Minibinder variants against the Ku protein of Hyphomicrobiales

Target, Ku protein: MAPRPFWKGYLKLSLVTCPVALTPAVTESEKLRFHTLDRKTGHRVVSRYVDAESGEPVEKDEQAKGYPRGEKDYVLLEDDELEAIRLESAHTIDIETFAPASDIDWIWYDRPHYLTPDDPVGEEAFAVIRDAMRSTRTVGVARLVLHAHERAVMLEPRDKGVVLWTLRYGDELRDRF

Starting binder: SSEKKEMWRRLKELMKRFKKYVKENPGKLSTEKITAFITLIADMLQAISQEDEEEFRKAAEEFEELMKQ

Predicted structure:
Amino acid sequence: MAPRPFWKGYLKLSLVTCPVALTPAVTESEKLRFHTLDRKTGHRVVSRYVDAESGEPVEKDEQAKGYPRGEKDYVLLEDDELEAIRLESAHTIDIETFAPASDIDWIWYDRPHYLTPDDPVGEEAFAVIRDAMRSTRTVGVARLVLHAHERAVMLEPRDKGVVLWTLRYGDELRDRF
Amino acid sequence: SSEKKEMWRRLKELMKRFKKYVKENPGKLSTEKITAFITLIADMLQAISQEDEEEFRKAAEEFEELMKQ
Repeated sequence: MAPRPFWKGYLKLSLVTCPVALTPAVTESEKLRFHTLDRKTGHRVVSRYVDAESGEPVEKDEQAKGYPRGEKDYVLLEDDELEAIRLESAHTIDIETFAPASDIDWIWYDRPHYLTPDDPVGEEAFAVIRDAMRSTRTVGVARLVLHAHERAVMLEPRDKGVVLWTLRYGDELRDRF
Repeated sequence: SSEKKEMWRRLKELMKRFKKYVKENPGKLSTEKITAFITLIADMLQAISQEDEEEFRKAAEEFEELMKQ
């Protein structure tokens, strides 16, 4: 299990809510990466945070996350408190319908992710739904629901699993071609 | 549990019948009808998870009725 889950949440269909995880199916390591260098030495540079009032560098172990409590007033949060907040943030994949696989042109497919059940009890349920999609030659059409926004996605049965495709918006296609 | 195991057995039997139905009725499978089938499968799965025999029976009966149409 080399790749870390990108996202955890729930797959929802009718009465079923199943814990699931998304793992990117493609790596970002093939992207061209530039490094910032010191022009005089050719050495790599680093960035650092400074105190906005004093201008003094703030070492990583002295940095903290703050949640606003009022005008210029913050509640400092420890790392375990931040993780608890992230775990309470539910993300969902709401399946709306199942459509013939041929109805969605490959040009609209953006990025693939492996969708896996995140709990052993859900593995059998997940497999039954996948087999139903395979038997009917359909894909699930769904919304990936994040707090303030949604993105259209497609669930495609593949071999022993399910691939989730985020779908492109029209203006994204022009940028790609 | 014995009840949960029996509901799973029944669901797997229904899935075999469903696969046969799909093969034998290609002209009867609109997107709406396929979505209804898979939604009922999900309802049966939830009933199994909740050990709710009455909800399972209800969804299974609707599933069977849909295969008769």

All structures and binding effects described here were inferred by computation, and none was measured.

Variant 1. Given Ile38Met+Ser49Ile, the variant was expected to surpass the starting design in binding the target. In the binder's second helix, Met38 lay against target Phe98 and Ala132, as isoleucine had. Ile49 grazed target Val16, whereas serine had made no lasting contact. Added nonpolar surface may have helped, though neither swap could be credited alone. Both entered the running best.

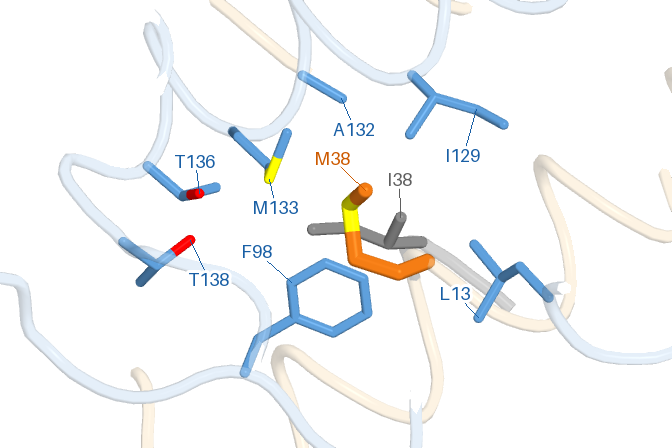
Ile38Met near target Phe98, Ile129 and Ala132, with the old side chain gray, the new one orange and target residues blue. Each close-up shows one of several predicted models, with close polar atoms joined by dashes; the text counts only contacts that most of the models share.

Variant 2. Following Phe18Tyr+Ala42Val, the binder was predicted to bind more weakly than the running best. Tyr18, in the first helix, kept phenylalanine's contact with target Thr136. Val42, in the second, retained target Leu13 but lost Val16, and binder Thr35 lost its hydrogen bond to target Thr97. The branched valine may have fitted poorly where alanine had sufficed. Neither swap was kept.

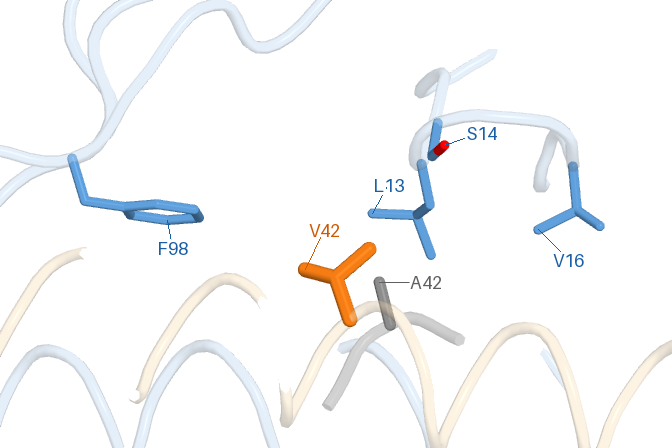
Ala42Val beside target Leu13, Ser14, Val16 and Phe98.

Variant 3. With Lys19Leu+Ala42Val, engagement with the target was predicted to be severely impaired. Leu19, in the first helix, only brushed target Ser135, like the lysine before it. Val42 exchanged target Val16 for Phe98 while retaining Leu13, and the hydrogen bond from binder Thr35 to target Thr97 again disappeared. The recurrence suggested that extra bulk at position 42 disturbed the helix's seating. The pair was dropped.

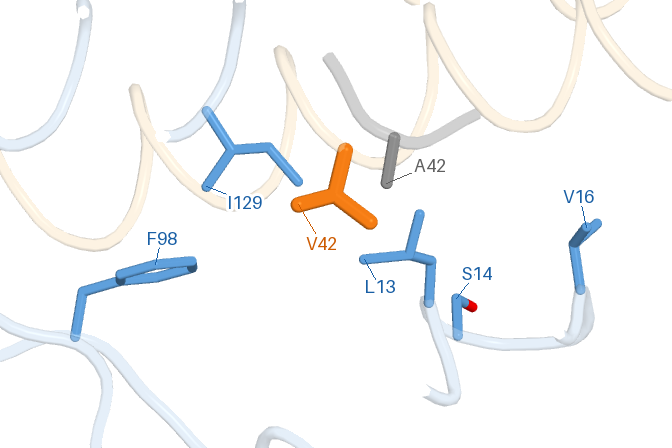
Ala42Val among target Leu13, Val16, Phe98 and Ile129.

Variant 4. For Lys19Met+Gln46Ile, the computed call was that binding was sharply down. Binder Gln46, in the second helix, had rested against target Leu15 and Val16, while Lys19 had scarcely reached target Ser135. The variant yielded no reliable bound structure, so its contacts could not explain the decline. The running best stood.

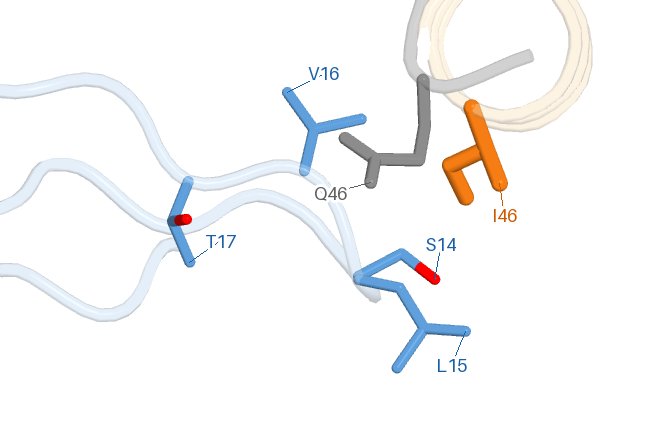
Gln46Ile near target Ser14, Leu15, Val16 and Thr17.

Variant 5. It seemed that Thr35Glu+Ile41Glu left predicted affinity much lower. Both sites lay in the second helix, where Thr35 had hydrogen-bonded to target Thr97 and the Phe98 backbone, and Ile41 had skimmed target Val128 and Ala132. No dependable complex emerged. Plausibly, one carboxylate was repelled by target Glu96 and the other was costly to bury against nonpolar residues. Both swaps were discarded.

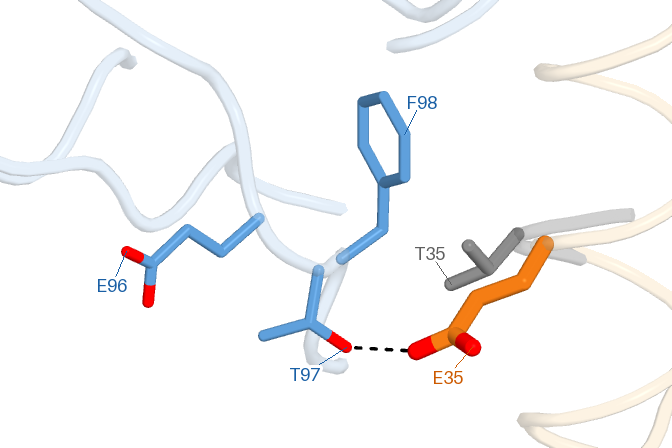
Thr35Glu beside target Glu96, Thr97 and Phe98.

Variant 6. Given Ile41Gln+Ala42Leu, the variant was expected to fall far short of the running best in binding, and it could not be placed on the target with confidence. The swaps put a polar amide where isoleucine had faced target Val128 and Ala132, and a large side chain where alanine had met target Leu13 and Val16. Poor polar burial, crowding or both may have been responsible. Neither was retained.

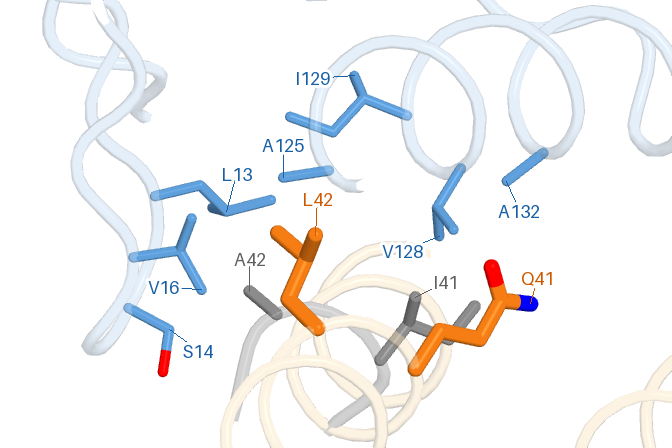
Ile41Gln+Ala42Leu near target Leu13, Val16, Val128, Ile129 and Ala132.

Variant 7. Following Met38Leu+Asp43Glu, the binder was modelled as binding much more weakly. Leu38 preserved methionine's contacts with target Phe98 and Ala132. Further along the second helix, Asp43 had hydrogen-bonded to target Ser14 and leaned on Leu15, but Glu43 only grazed Ser14 and Val16. The charge was unchanged, so the longer side chain may have mispositioned the carboxylate for this loop. The running best was unchanged.

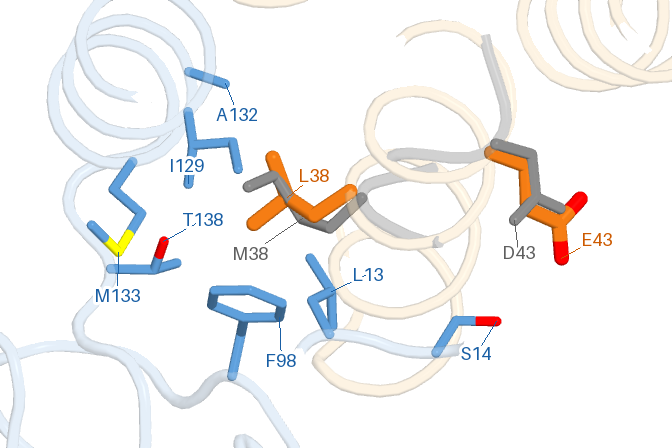
Met38Leu+Asp43Glu with target Leu13, Ser14, Phe98 and Ala132.

Variant 8. Once the binder took on Trp8Arg+Ile34Met, its engagement was judged likely to be impaired. Arg8, in the first helix, kept tryptophan's contact with target Glu124 and added a salt bridge to it. Met34, in the second, met target Thr136 and Thr138 as isoleucine had, although binder Thr35 no longer nestled against target Phe98. These contacts offered no clear explanation, and the swaps were set aside.

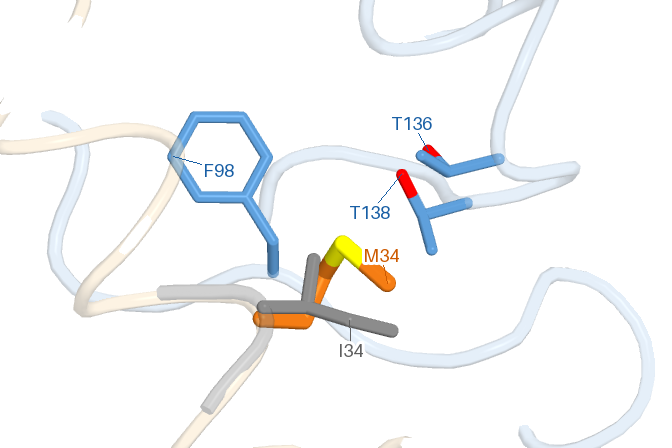
Ile34Met near target Phe98, Thr136 and Thr138.

Variant 9. The prediction for Lys19Glu+Glu55Leu was that binding was up. Glu19, like lysine, made only glancing contact with target Ser135. In the binder's third helix, Leu55 settled against target Leu15, where glutamate had had no stable partner. Covering this loop leucine could have helped, as could the charge reversal at position 19, but the effects were not separated. This variant became the running best.

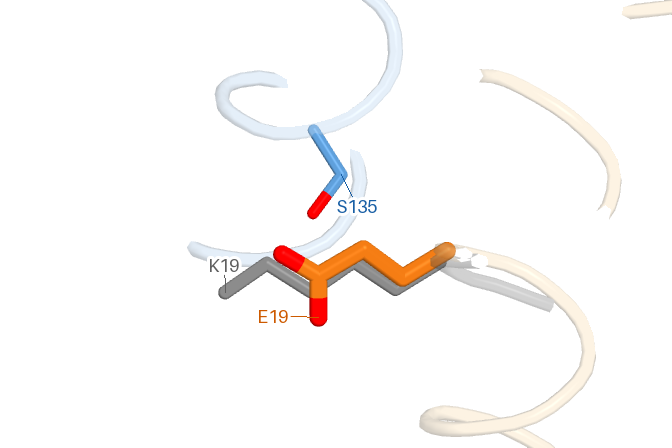
Lys19Glu beside target Ser135.

Variant 10. Ile34Val+Leu45Tyr appeared to leave computed affinity far lower. Val34 maintained isoleucine's contact with target Thr138. In the second helix, Leu45 had covered Ala125, Val128 and Ile129 of a target helix. Tyr45 kept only Ala125 of these, reaching instead to target Val16 and hydrogen-bonding to the Val121 backbone. Its ring was perhaps too large for the original site. Neither swap was carried forward.

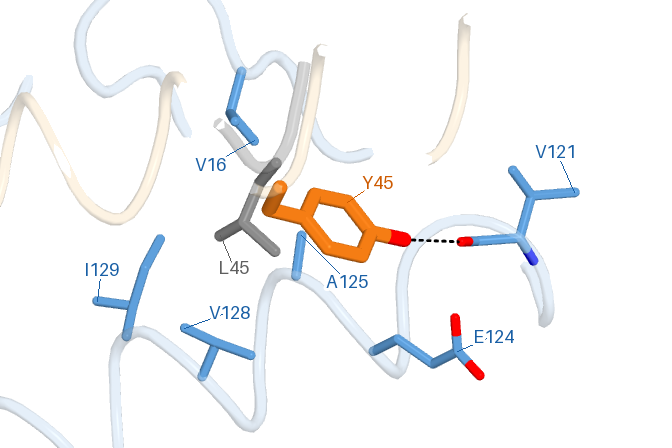
Leu45Tyr among target Val16, Val121, Ala125, Val128 and Ile129.

Variant 11. Given Ala42Val+Leu45Lys, the variant was expected to trail the running best in binding by a wide margin. No trustworthy binding mode was found. Valine again enlarged the side chain facing target Leu13 and Val16, while lysine brought a charge to the nonpolar patch of target Ala125, Val128 and Ile129. Either might have disrupted the interface, and both were dropped.

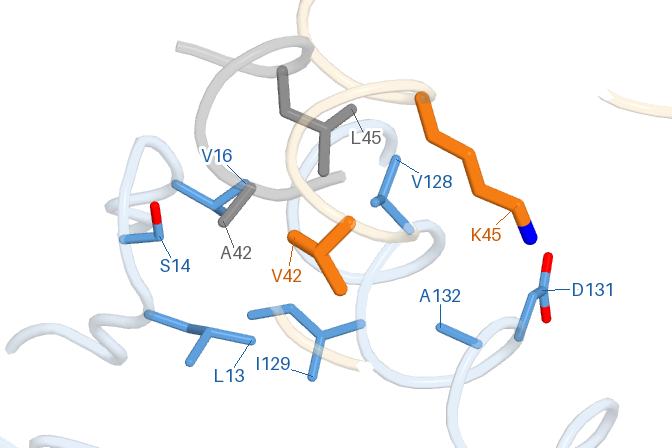
Ala42Val+Leu45Lys near target Leu13, Val16, Val128 and Ile129.

Variant 12. Following Ile34Ala+Thr35Leu, the binder was predicted to bind about as strongly as before. Ala34 only skimmed target Thr138, which isoleucine had contacted fully, and Thr136. Leu35 lay against target Phe98 but could not form threonine's hydrogen bonds. The binder shifted, its Trp8 and Met15 leaving target Val128 and gaining Ala125 and Asp131, respectively. This repositioning may have offset the losses. The running best was retained.

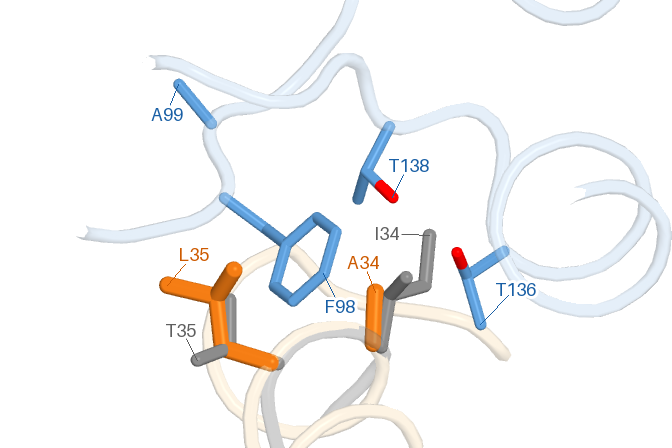
Ile34Ala+Thr35Leu near target Phe98, Thr136 and Thr138, with the old binder laid onto the new pose.

Variant 13. With Lys12Arg+Leu45Ala, engagement was predicted to be enhanced. In the first helix, Lys12 had formed a salt bridge with target Glu124, whereas Arg12 had no persistent partner. Ala45 kept target Ala125 and Val128 but relinquished Ile129. Meanwhile binder Met15 gained target Asp131 and Ala132, and Glu19 closed onto target Ser135. A smaller residue 45 may have let the first helix settle closer, though its role was not isolated. Both swaps joined the running best.

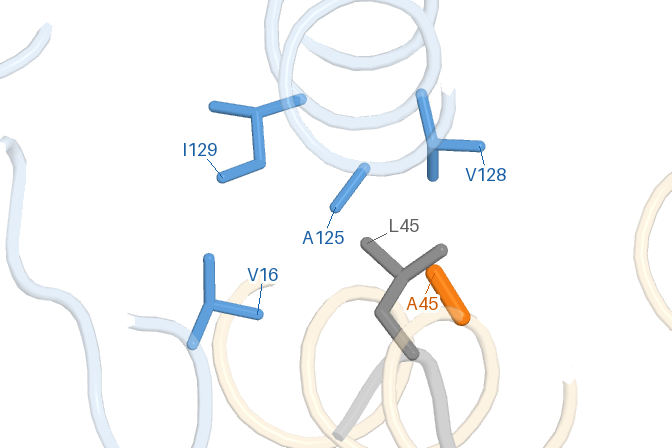
Leu45Ala facing target Val16, Ala125, Val128 and Ile129.

Variant 14. For Thr35Ile+Ile41Val, the modelled verdict was that binding was down. Ile35 lacked threonine's hydrogen bonds and made only faint contact with target Thr97 and Phe98. Val41 met target Val128, whereas Ile41 had met Ala132. Unlike leucine in variant 12, isoleucine seemed to offer little packing in place of the hydroxyl, and a salt bridge between binder Arg12 and target Glu124 did not rescue the variant. It was not kept.

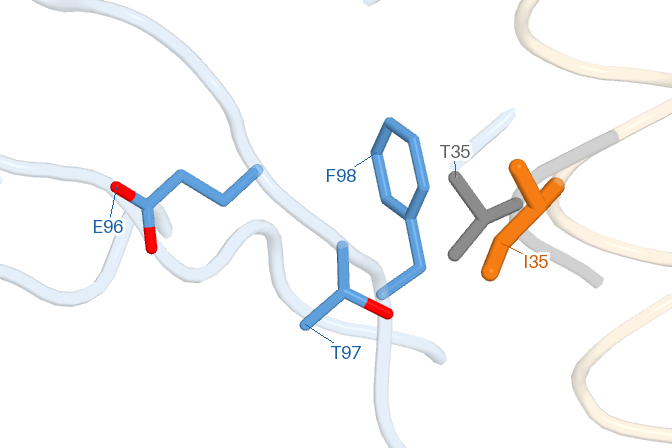
Thr35Ile beside target Glu96, Thr97 and Phe98.

Variant 15. It seemed that Lys20Arg+Ile34Met left predicted affinity roughly where it was. Neither lysine nor arginine at position 20, in the first helix, engaged the target consistently. Met34 kept isoleucine's contact with target Phe98 and traded Pro100 for Thr138, apparently an even exchange. The running best stayed in place.

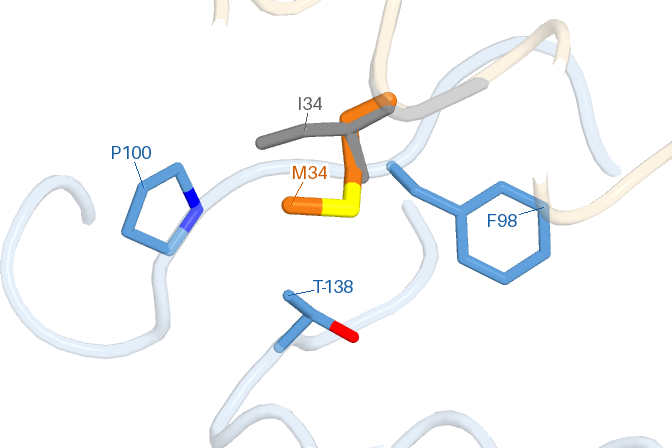
Ile34Met among target Phe98, Pro100 and Thr138.

Variant 16. Given Trp8Arg+Thr31Asn, the variant was expected to roughly equal the running best in binding. Arg8 replaced tryptophan's packing against target Glu124 and Val128 with a salt bridge to Glu124. Asn31, in the second helix, retained threonine's contact with target Ala99 but lost Phe177. With Arg8 and Met34 each now tolerated in another pairing, the decline in variant 8 may have depended on their combination or the earlier background. Neither new swap was adopted.

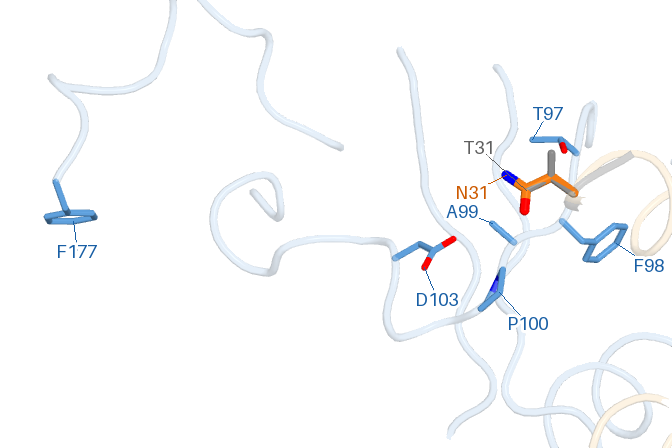
Thr31Asn near target Ala99, Pro100 and Phe177.

Variant 17. Following Met38Ile+Leu55Glu, the binder was computed to bind about as well as before. Both swaps restored starting residues. Ile38 met target Phe98 and Ala132 just as methionine had, and Glu55 now lay against target Leu15, as leucine had. Met38 and Leu55 thus appeared dispensable in this background, hinting that their partners Ile49 and Glu19 may have mattered more in variants 1 and 9. The running best was unchanged.

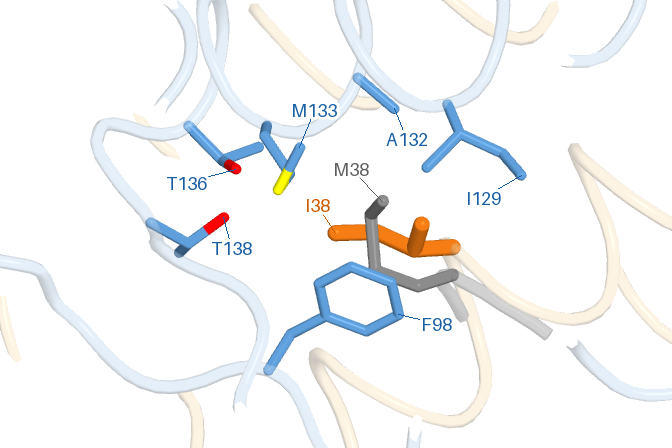
Met38Ile among target Phe98, Ile129, Ala132 and Thr136.

The best design overall was variant 13, carrying Lys12Arg+Lys19Glu+Ile38Met+Leu45Ala+Ser49Ile+Glu55Leu. It was predicted to bind far better than the starting design, with a confidently modelled interface.

Final binder: SSEKKEMWRRLRELMKRFEKYVKENPGKLSTEKITAFMTLIADMAQAIIQEDEELFRKAAEEFEELMKQ

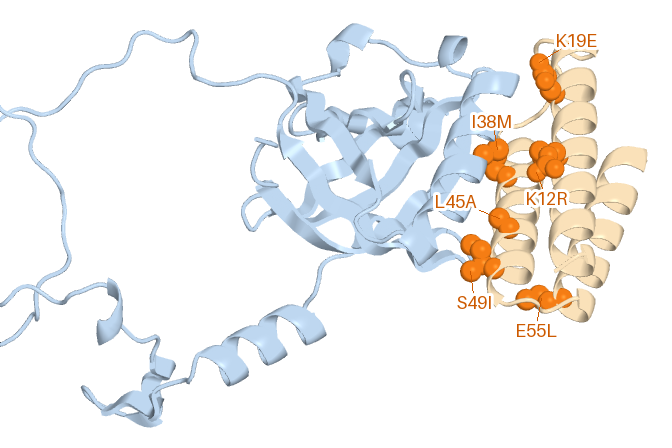
The whole final complex, with the target pale blue, the binder pale orange and side chains that differ from the start as orange spheres.

The predictions favored a largely nonpolar second helix laid across target Leu13, Phe98 and the helical surface from Ala125 to Ala132. At binder position 38, methionine or isoleucine served to cover target Phe98 and Ala132. Alanine was favored at 42 and 45, and isoleucine at 41 and 49. The first helix extended this surface, with Trp8, Leu11 and Met15 against target Val128, Phe18 and Val22 against Thr136, and Glu19 beside Ser135.

The favored polar contacts came from short side chains. Binder Thr35 hydrogen-bonded to target Thr97 and the Phe98 backbone, although leucine was tolerated there with Ala34 and a shifted pose. Binder Asp43 hydrogen-bonded to target Ser14 and the Leu15 backbone, with Gln46 alongside against Leu15 and Val16. Positions 8, 20, 31, 34 and 55 accepted alternatives in at least one setting, and salt bridges to target Glu124 brought no evident advantage.

Because all swaps came in pairs, the cautions remained inferences. The predictions disfavored enlarging binder position 42, placing polar or charged residues at 41, and putting tyrosine or lysine at 45. They also weighed against glutamate or isoleucine at 35, lengthening Asp43 to glutamate, and isoleucine at 46.